The target is the transcriptional regulator MraZ from Pseudoroseomonas oryzae.

Target sequence: MTRFLGTHVNRLDRKGRVSVPAPFRAELTRAESDELIFVPSHREACIEAYTSRAFDDLVEKLENFDEFSEEREDFAATLYADAHPMRPDSEGRIMMPEALIAHAGLQESVAFIGMGKKFQIWDPEAARQRNSQARARVGEKGLTLPGRGPARPEGGA

Starting minibinder sequence: QISPEAREAYERFRAEFRRRIEELERELEERGGEMTEEERRRRRRRLRKLRRYLSALEAHYRNNQNEDGLRFLMRIFSKLAERAQ

Predicted structure:
């Protein structure tokens, strides 16, 4: 079972190269996959990243619906049309495509946020703001957080 | 950056999917009256899926110009299209 956990901040260089966190690369090895599928989120200014197996599972579940709502059609369009399969090189780095950099507003640093079976890539400041909003909502309701910071792209609602 | 070989593979894939779409369209037009509602519904669902896959592949080609992405999608859509039959 693939487990992407924790938040890791790495530098994005001027050529668009960024190291995938070592714990995340270890999960790829464990999953017997050398490939990650990166997709721009249709709801948030972040990038979703899946193993090939997780992506296949997502596609299978999506395509089992008999009828697509407009929202599901938009999700499918983003998922397929803008999917970027990439393999970390021998030094654990990927070349982040310009389209993904622009979508997530990435600058000199990027936050890798583990979410279990997938992870997300955020601008670190945007991730902090998202996490702050989520923590405020939980504290207001008296709930206990699962112990993960800005792991949720959906605003903690 | 799309190599000539990748572009040729993309064009062949596109032509094959268009051919399959046209076959389903023709089948529905010519034999739809002989089909049950369930048979027609199943064929229309398959047609929507093939159109979706082709449209997404074409958008990916235009927007990303990435050979690995194109090969990845062609692989997935081939598997999904076989299951839709």
């Amino acid at each position: 079972m693939t487990r992407f956990l924790g938040t890791h901040v790495n530098r994005l260089d001027r050529k668009g190269r960024v190291s995938v966190p070592a714990p995340f690369r270890a999960e790829l090895t464990r999953a017997e996959s050398d490939e990650l599928i990166f997709v721009p989120s249709h709801r948030e200014a972040c990038i979703e990243a899946y193993t090939s197996r997780a992506f296949d599972d997502l596609v299978e579940k999506l395509e089992n619906f008999d009828e697509f709502s407009e929202e599901r059609e938009d999700f499918a369009a983003t998922l397929y049309a803008d999917a970027h399969p990439m393999r970390p090189d021998s030094e654990g780095r990927i070349m982040m495509p310009e389209a993904l950099i622009a979508h997530a507003g990435l600058q000199e640093s990027v936050a890798f946020i583990g979410m279990g079976k997938k992870f997300q890539i955020w601008d670190p400041e945007a991730a902090r703001q998202r996490n702050s909003q989520a923590r405020a909502r939980v504290g207001e309701k008296g709930l206990t957080l699962p112990g993960r910071g800005p792991a949720r792209p959906e605003g903690g609602a | 950056q799309i190599s000539p070989e990748a572009r040729e593979a993309y064009e062949r894939f596109r032509a094959e999917f268009r051919r399959r779409i046209e076959e389903l369209e023709r089948e529905l037009e010519e034999r739809g009256g002989e089909m049950t509602e369930e048979e027609r519904r199943r064929r229309r669902r398959r047609l929507r899926k093939l159109r979706r896959y082709l449209s997404a592949l074409e958008a990916h080609y235009r927007n990303n110009q990435n050979e690995d992405g194109l090969r990845f999608l062609m692989r997935i859509f081939s598997k999904l299209a076989e299951r839709a039959q």

Every structure and binding outcome described here is computed, not measured.

Step 1 makes the changes R48I and L80S in the starting binder, the first template, and is predicted to make it bind much worse. R48 in helix 2 hydrogen-bonds to the backbone of target D66, and L80 in helix 3 rests against target V59. Isoleucine cannot make that bond and serine offers little hydrophobic surface. The variant cannot be placed reliably, and either loss could be responsible.

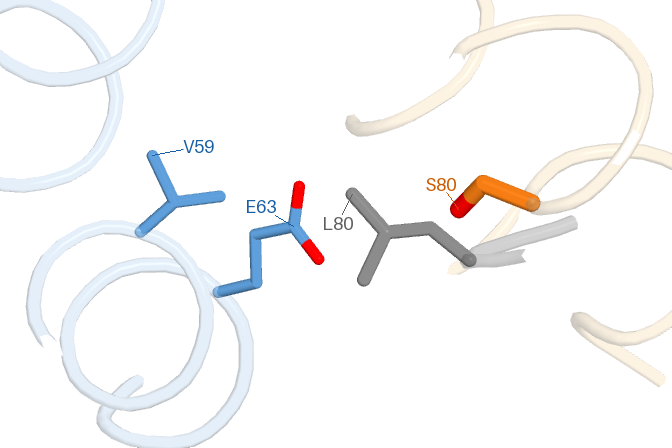
L80S near target V59 and E63, with the old side chain gray, the new one orange and target residues blue. Only one of the repeated predictions is pictured each time, with dashes for its possible hydrogen bonds; the text follows the consensus of the predictions, so the two can differ.

Step 2 looks at S78G, and the predicted call is reduced binding. Neither residue at this helix 3 position holds a lasting target contact, yet binder R52, A56 and N64 lose contacts with target F68, Y80 and A81, respectively. Glycine may loosen the helix.

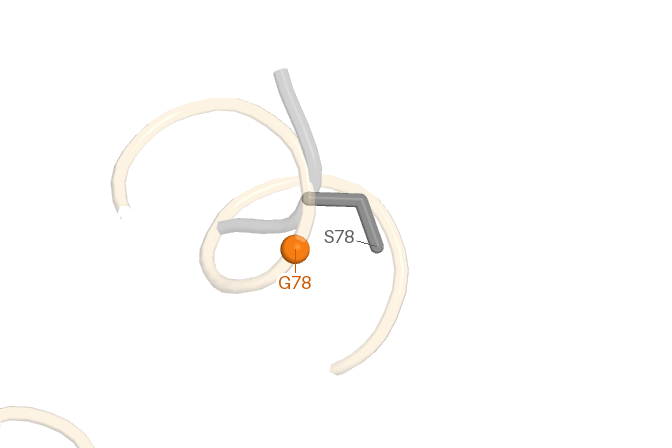
S78G, with no target residue close enough to draw.

In step 3, R45H, H60N and I76V together appear to impair modelled binding. In the template, R45 touches target D66, H60 engages target A81, D82 and the A83 backbone, and I76 meets target F55. All the replacements are smaller, but with no dependable pose their effects cannot be separated.

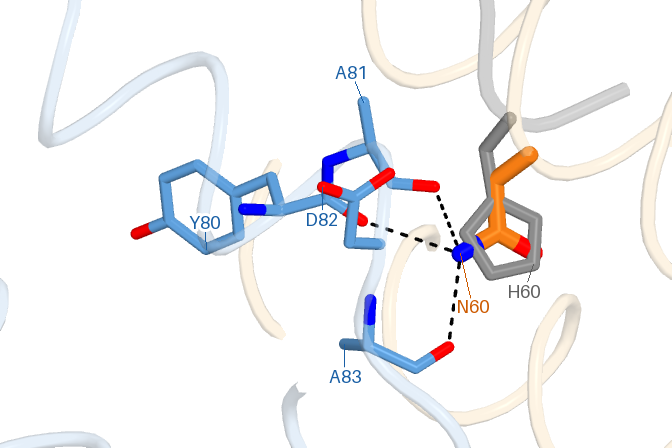
H60N beside target Y80, A81, D82 and A83.

Step 4, with R52H, L73I and F77Q, is predicted to make the binder bind much worse. R52 in helix 2 forms salt bridges with target E63 and E73, while L73 and F77 in helix 3 lie against target Y80. Charge pairing and hydrophobic packing may both suffer, though the variant's placement is uncertain.

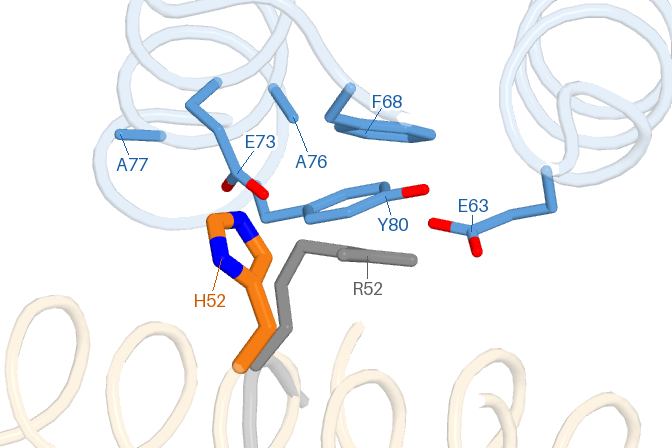
R52H, laid onto the earlier design's pose, with target residues including E63, F68 and E73.

Step 5 examines R83H, for which the predicted call is reduced binding. R83, near the end of helix 3, pairs with target E60. Histidine is shorter and mostly uncharged, so it probably cannot sustain that salt bridge. No reliable pose emerges.

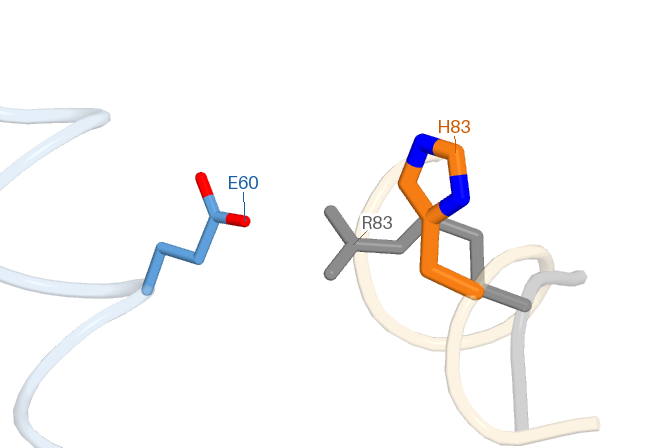
R83H next to target E60.

In step 6, F72Y and F77A appear to impair modelled binding severely. F72 in helix 3 sits against target I37, F55 and P85, a nonpolar patch that may not suit a hydroxyl, and F77A removes the ring that meets target Y80. The pose is too uncertain to apportion blame.

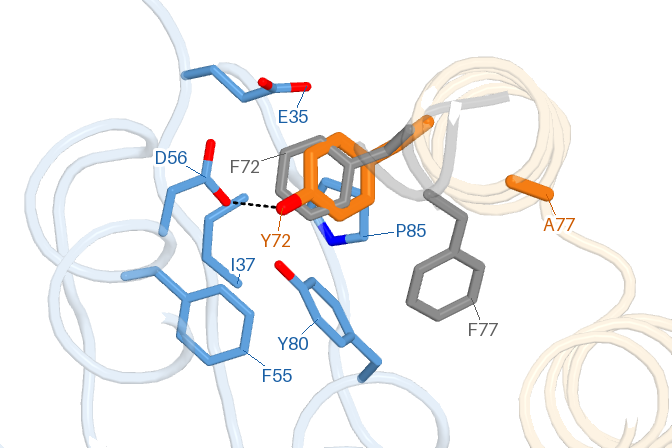
F72Y and F77A with target residues including I37, F55, Y80 and P85.

Step 7 introduces R41A in helix 2 and M74E in helix 3, which are predicted to make the binder bind better. Neither position contacts the target steadily, before or after, so direct contacts do not explain the gain. The pose shifts: binder R48 reaches target E70, and binder R52 trades its salt bridge to target E63 for one to D74. This variant becomes the template.

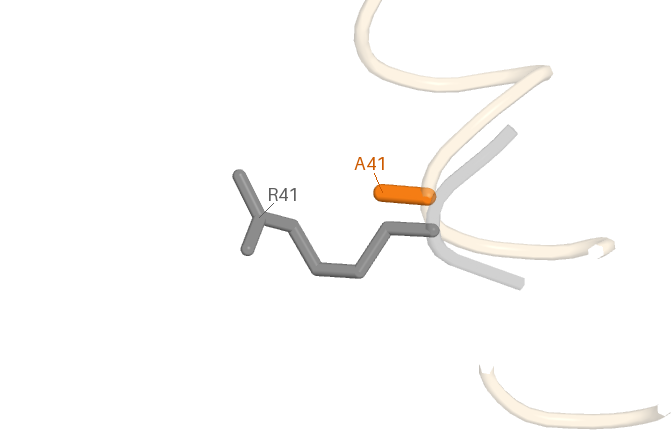
R41A, with the old binder laid onto the new pose and no target residue near enough to draw.

Step 8 looks at A59I, and the predicted call is enhanced binding. The helix 2 alanine only grazes target A81, whereas isoleucine settles against it, plausibly filling a gap with nonpolar bulk. Binder D68 also gains contacts with target M86 and R87. The change is carried forward.

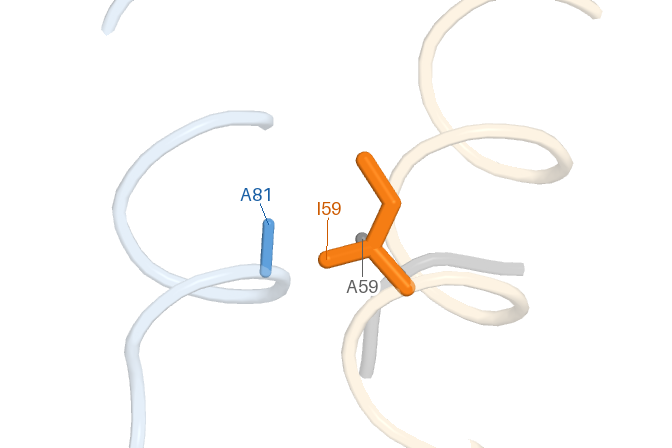
A59I beside target A81.

In step 9, R18E and R83K appear to improve modelled binding. Position 18 in helix 1 has no steady target contact with either residue. R83 pairs with target E63 in this template, while K83 bridges both E60 and E63. Unlike histidine, lysine keeps a long, positive side chain at this acidic site, though R18E may also contribute. Both changes enter the template.

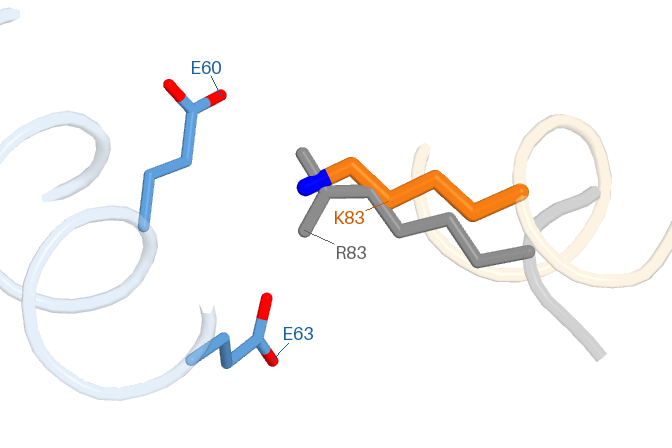
R83K with target E60 and E63.

Step 10, R52Y, is predicted to make the binder bind much worse. Arginine forms salt bridges with target E70, E73 and D74, whereas tyrosine merely leans on E73 and A77. Neighboring binder Y53 also loses its contacts with target A76 and A77. A bulky, neutral ring seems a poor match for this acidic stretch.

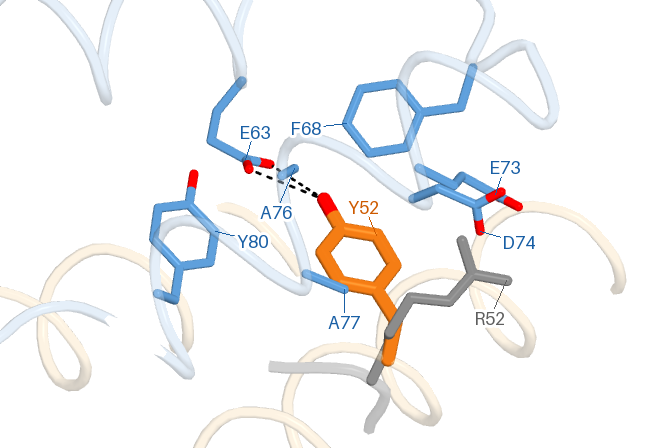
R52Y among target residues including E73, D74 and A77.

Step 11 examines Q1S, H60N and D68E, and the predicted call is enhanced binding. The N-terminal position has no steady target contact. N60 keeps histidine's hydrogen bonds to the backbone of target Y80 and A83, so H60N need not have caused the decline in step 3. In helix 3, E68 retains the salt bridge to target R87 and gives up a backbone hydrogen bond, but its longer side chain lies along P85, M86 and R87. No change can be credited alone, and all three join the template.

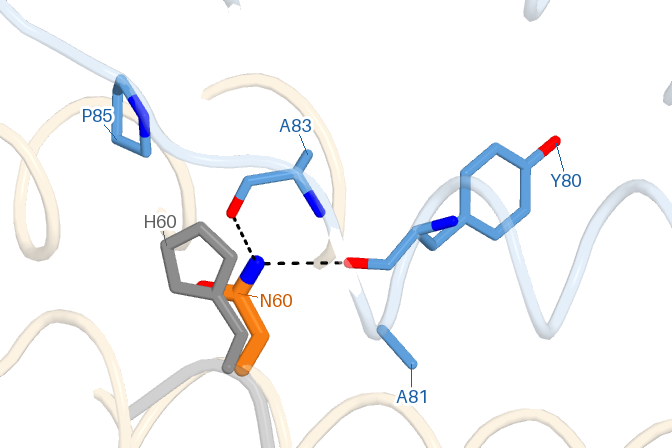
H60N with target Y80, A81, A83 and P85.

In step 12, F72M appears to impair modelled binding severely. Methionine touches the same target residues as phenylalanine, namely I37, F55, A83 and P85, but a flexible chain may fill the site less well than a flat ring. Farther away, binder R48 loses its salt bridges to target E70 and D74.

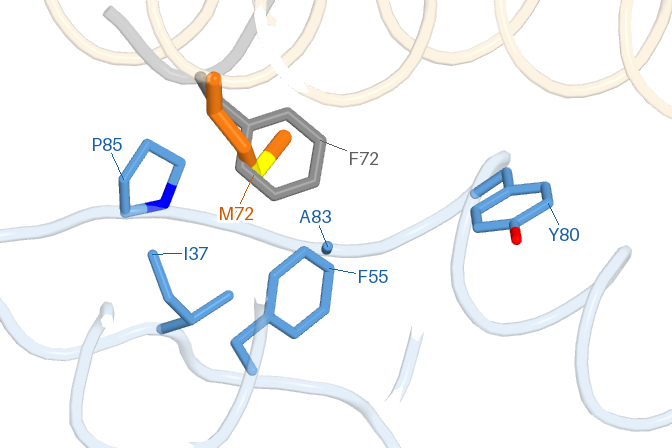
F72M with target I37, F55, Y80, A83 and P85.

Step 13, I76V alone, is predicted to make the binder bind worse. Isoleucine reaches target F55 and V59, while valine, one carbon smaller, touches Y80 instead. Binder R48 again loses salt bridges. The extra carbon seems to help seat helix 3, which may also account for part of step 3.

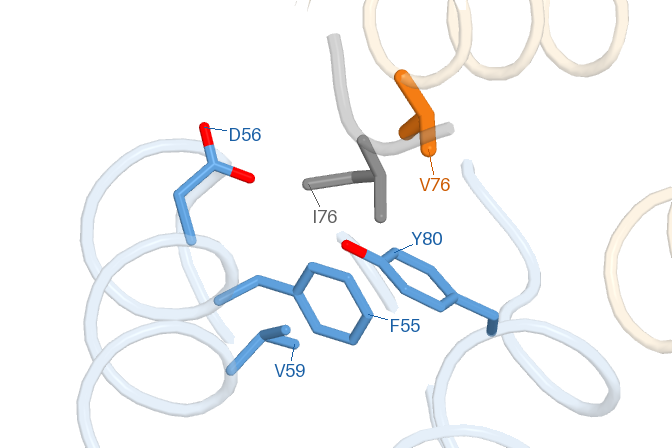
I76V with target F55, D56, V59 and Y80.

Step 14 looks at I59A, E68A and K79F, and the predicted call is reduced binding. A59 loses hold of target A81, reversing step 8, and A68 keeps only target P85, giving up the R87 salt bridge. In helix 3, K79 only brushes target D56, whereas F79 lies against V59, E60 and E63. Those new contacts apparently fail to offset the losses.

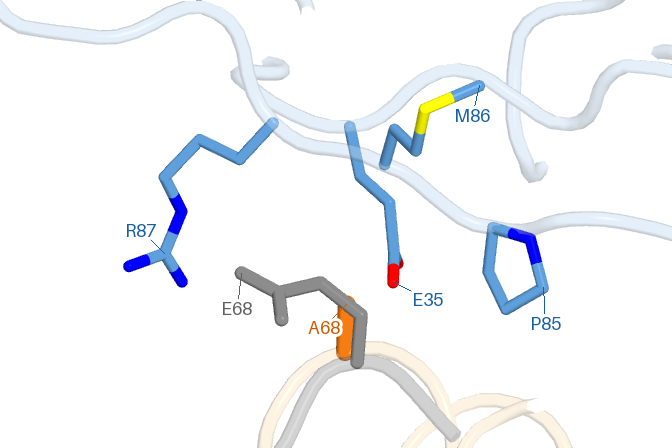
E68A with target E35, P85, M86 and R87.

In step 15, R45H, R52L and S78G together appear to have little effect on modelled binding, and the template stays. H45 keeps arginine's contact with target F68 and adds a hydrogen bond to E73. L52 gives up the salt bridge to target D74 but fits against E73 and A77, while position 78 still makes no steady contact. A charge at 52 is thus not essential here. Leucine may fit better than a ring, or H45 may compensate for both R52L and S78G.

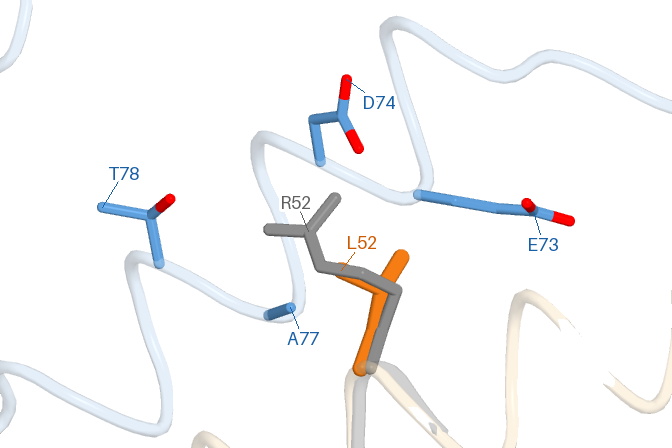
R52L with target E73, D74, A77 and T78.

Step 16, with R48Q, Y53M and K79R, is predicted to make the binder bind much worse. Q48 loses arginine's salt bridges to target E70, E73 and D74. M53 in helix 2 touches target A77 and Y80 but lacks tyrosine's hydrogen bond to E63. R79 gains a salt bridge to target E63 and a hydrogen bond to Y80, which seem insufficient to replace the lost polar contacts.

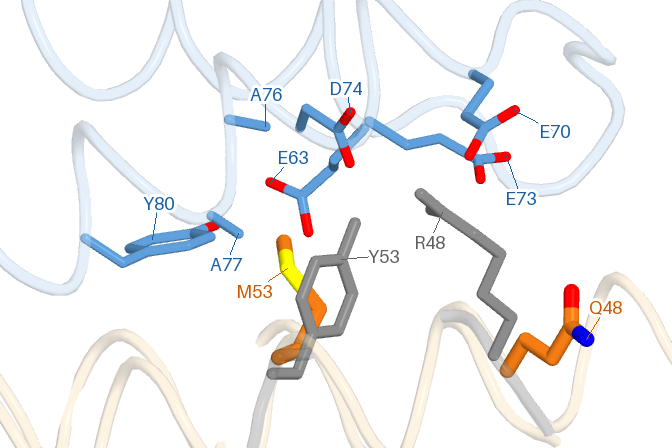
Y53M and R48Q with target residues including E63, E70, E73, D74 and Y80.

Step 17 examines N60L and F72K, and the predicted call is greatly reduced binding. Leucine's side chain cannot make asparagine's hydrogen bonds to the backbone of target Y80 and A83, and lysine would bring a charge to the nonpolar patch at target I37 and F55. Either could explain why the model finds no reliable placement.

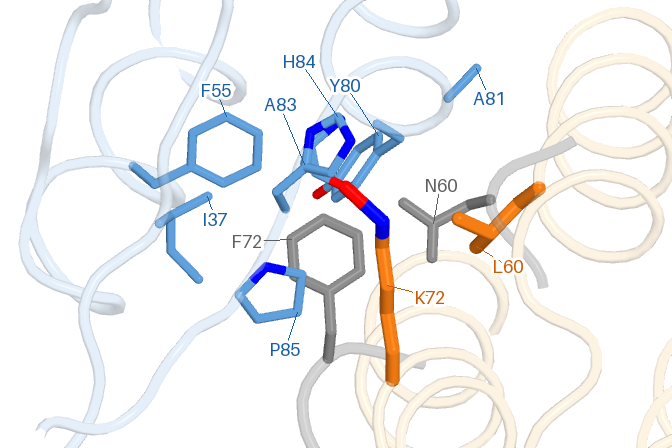
F72K and N60L with target residues including I37, F55, Y80, A83 and P85.

The best design is the template from step 11, carrying Q1S, R18E, R41A, A59I, H60N, D68E, M74E and R83K. It has a confidently modelled interface and is predicted to bind far better than the start.

Final sequence: SISPEAREAYERFRAEFERRIEELERELEERGGEMTEEERARRRRRLRKLRRYLSALEINYRNNQNEEGLRFLERIFSKLAEKAQ

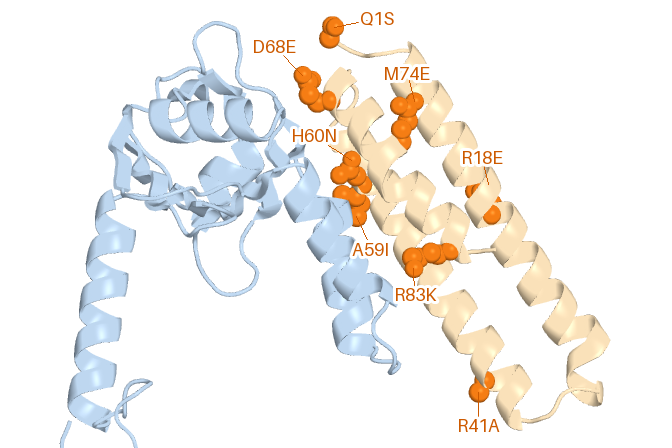
The final complex, with the target pale blue, the binder pale orange and side chains that differ from the start as orange spheres.

The predictions favor a hydrophobic center on helices 2 and 3, flanked by complementary charges. Single changes support phenylalanine at binder position 72 against target I37, F55, A83 and P85, isoleucine at 76 against target F55 and V59, and isoleucine at 59 against target A81. Binder F77 and L80 cover target Y80, though they are changed only in combination.

Around this center, the predictions favor long, positive side chains at binder 48 and 83, facing the target's E70, E73 and D74 cluster and its E60 and E63 region, respectively. Arginine suits binder 52, although leucine is tolerated alongside other changes. Combined changes also point to tyrosine at binder 53 for target E63, a hydrogen-bond donor at 60 for the target backbone, and glutamate at 68 for target R87. The models argue against replacing F72, shrinking the side chains at 59 or 76, removing the charge at 48 or 83, and placing an aromatic ring at 52.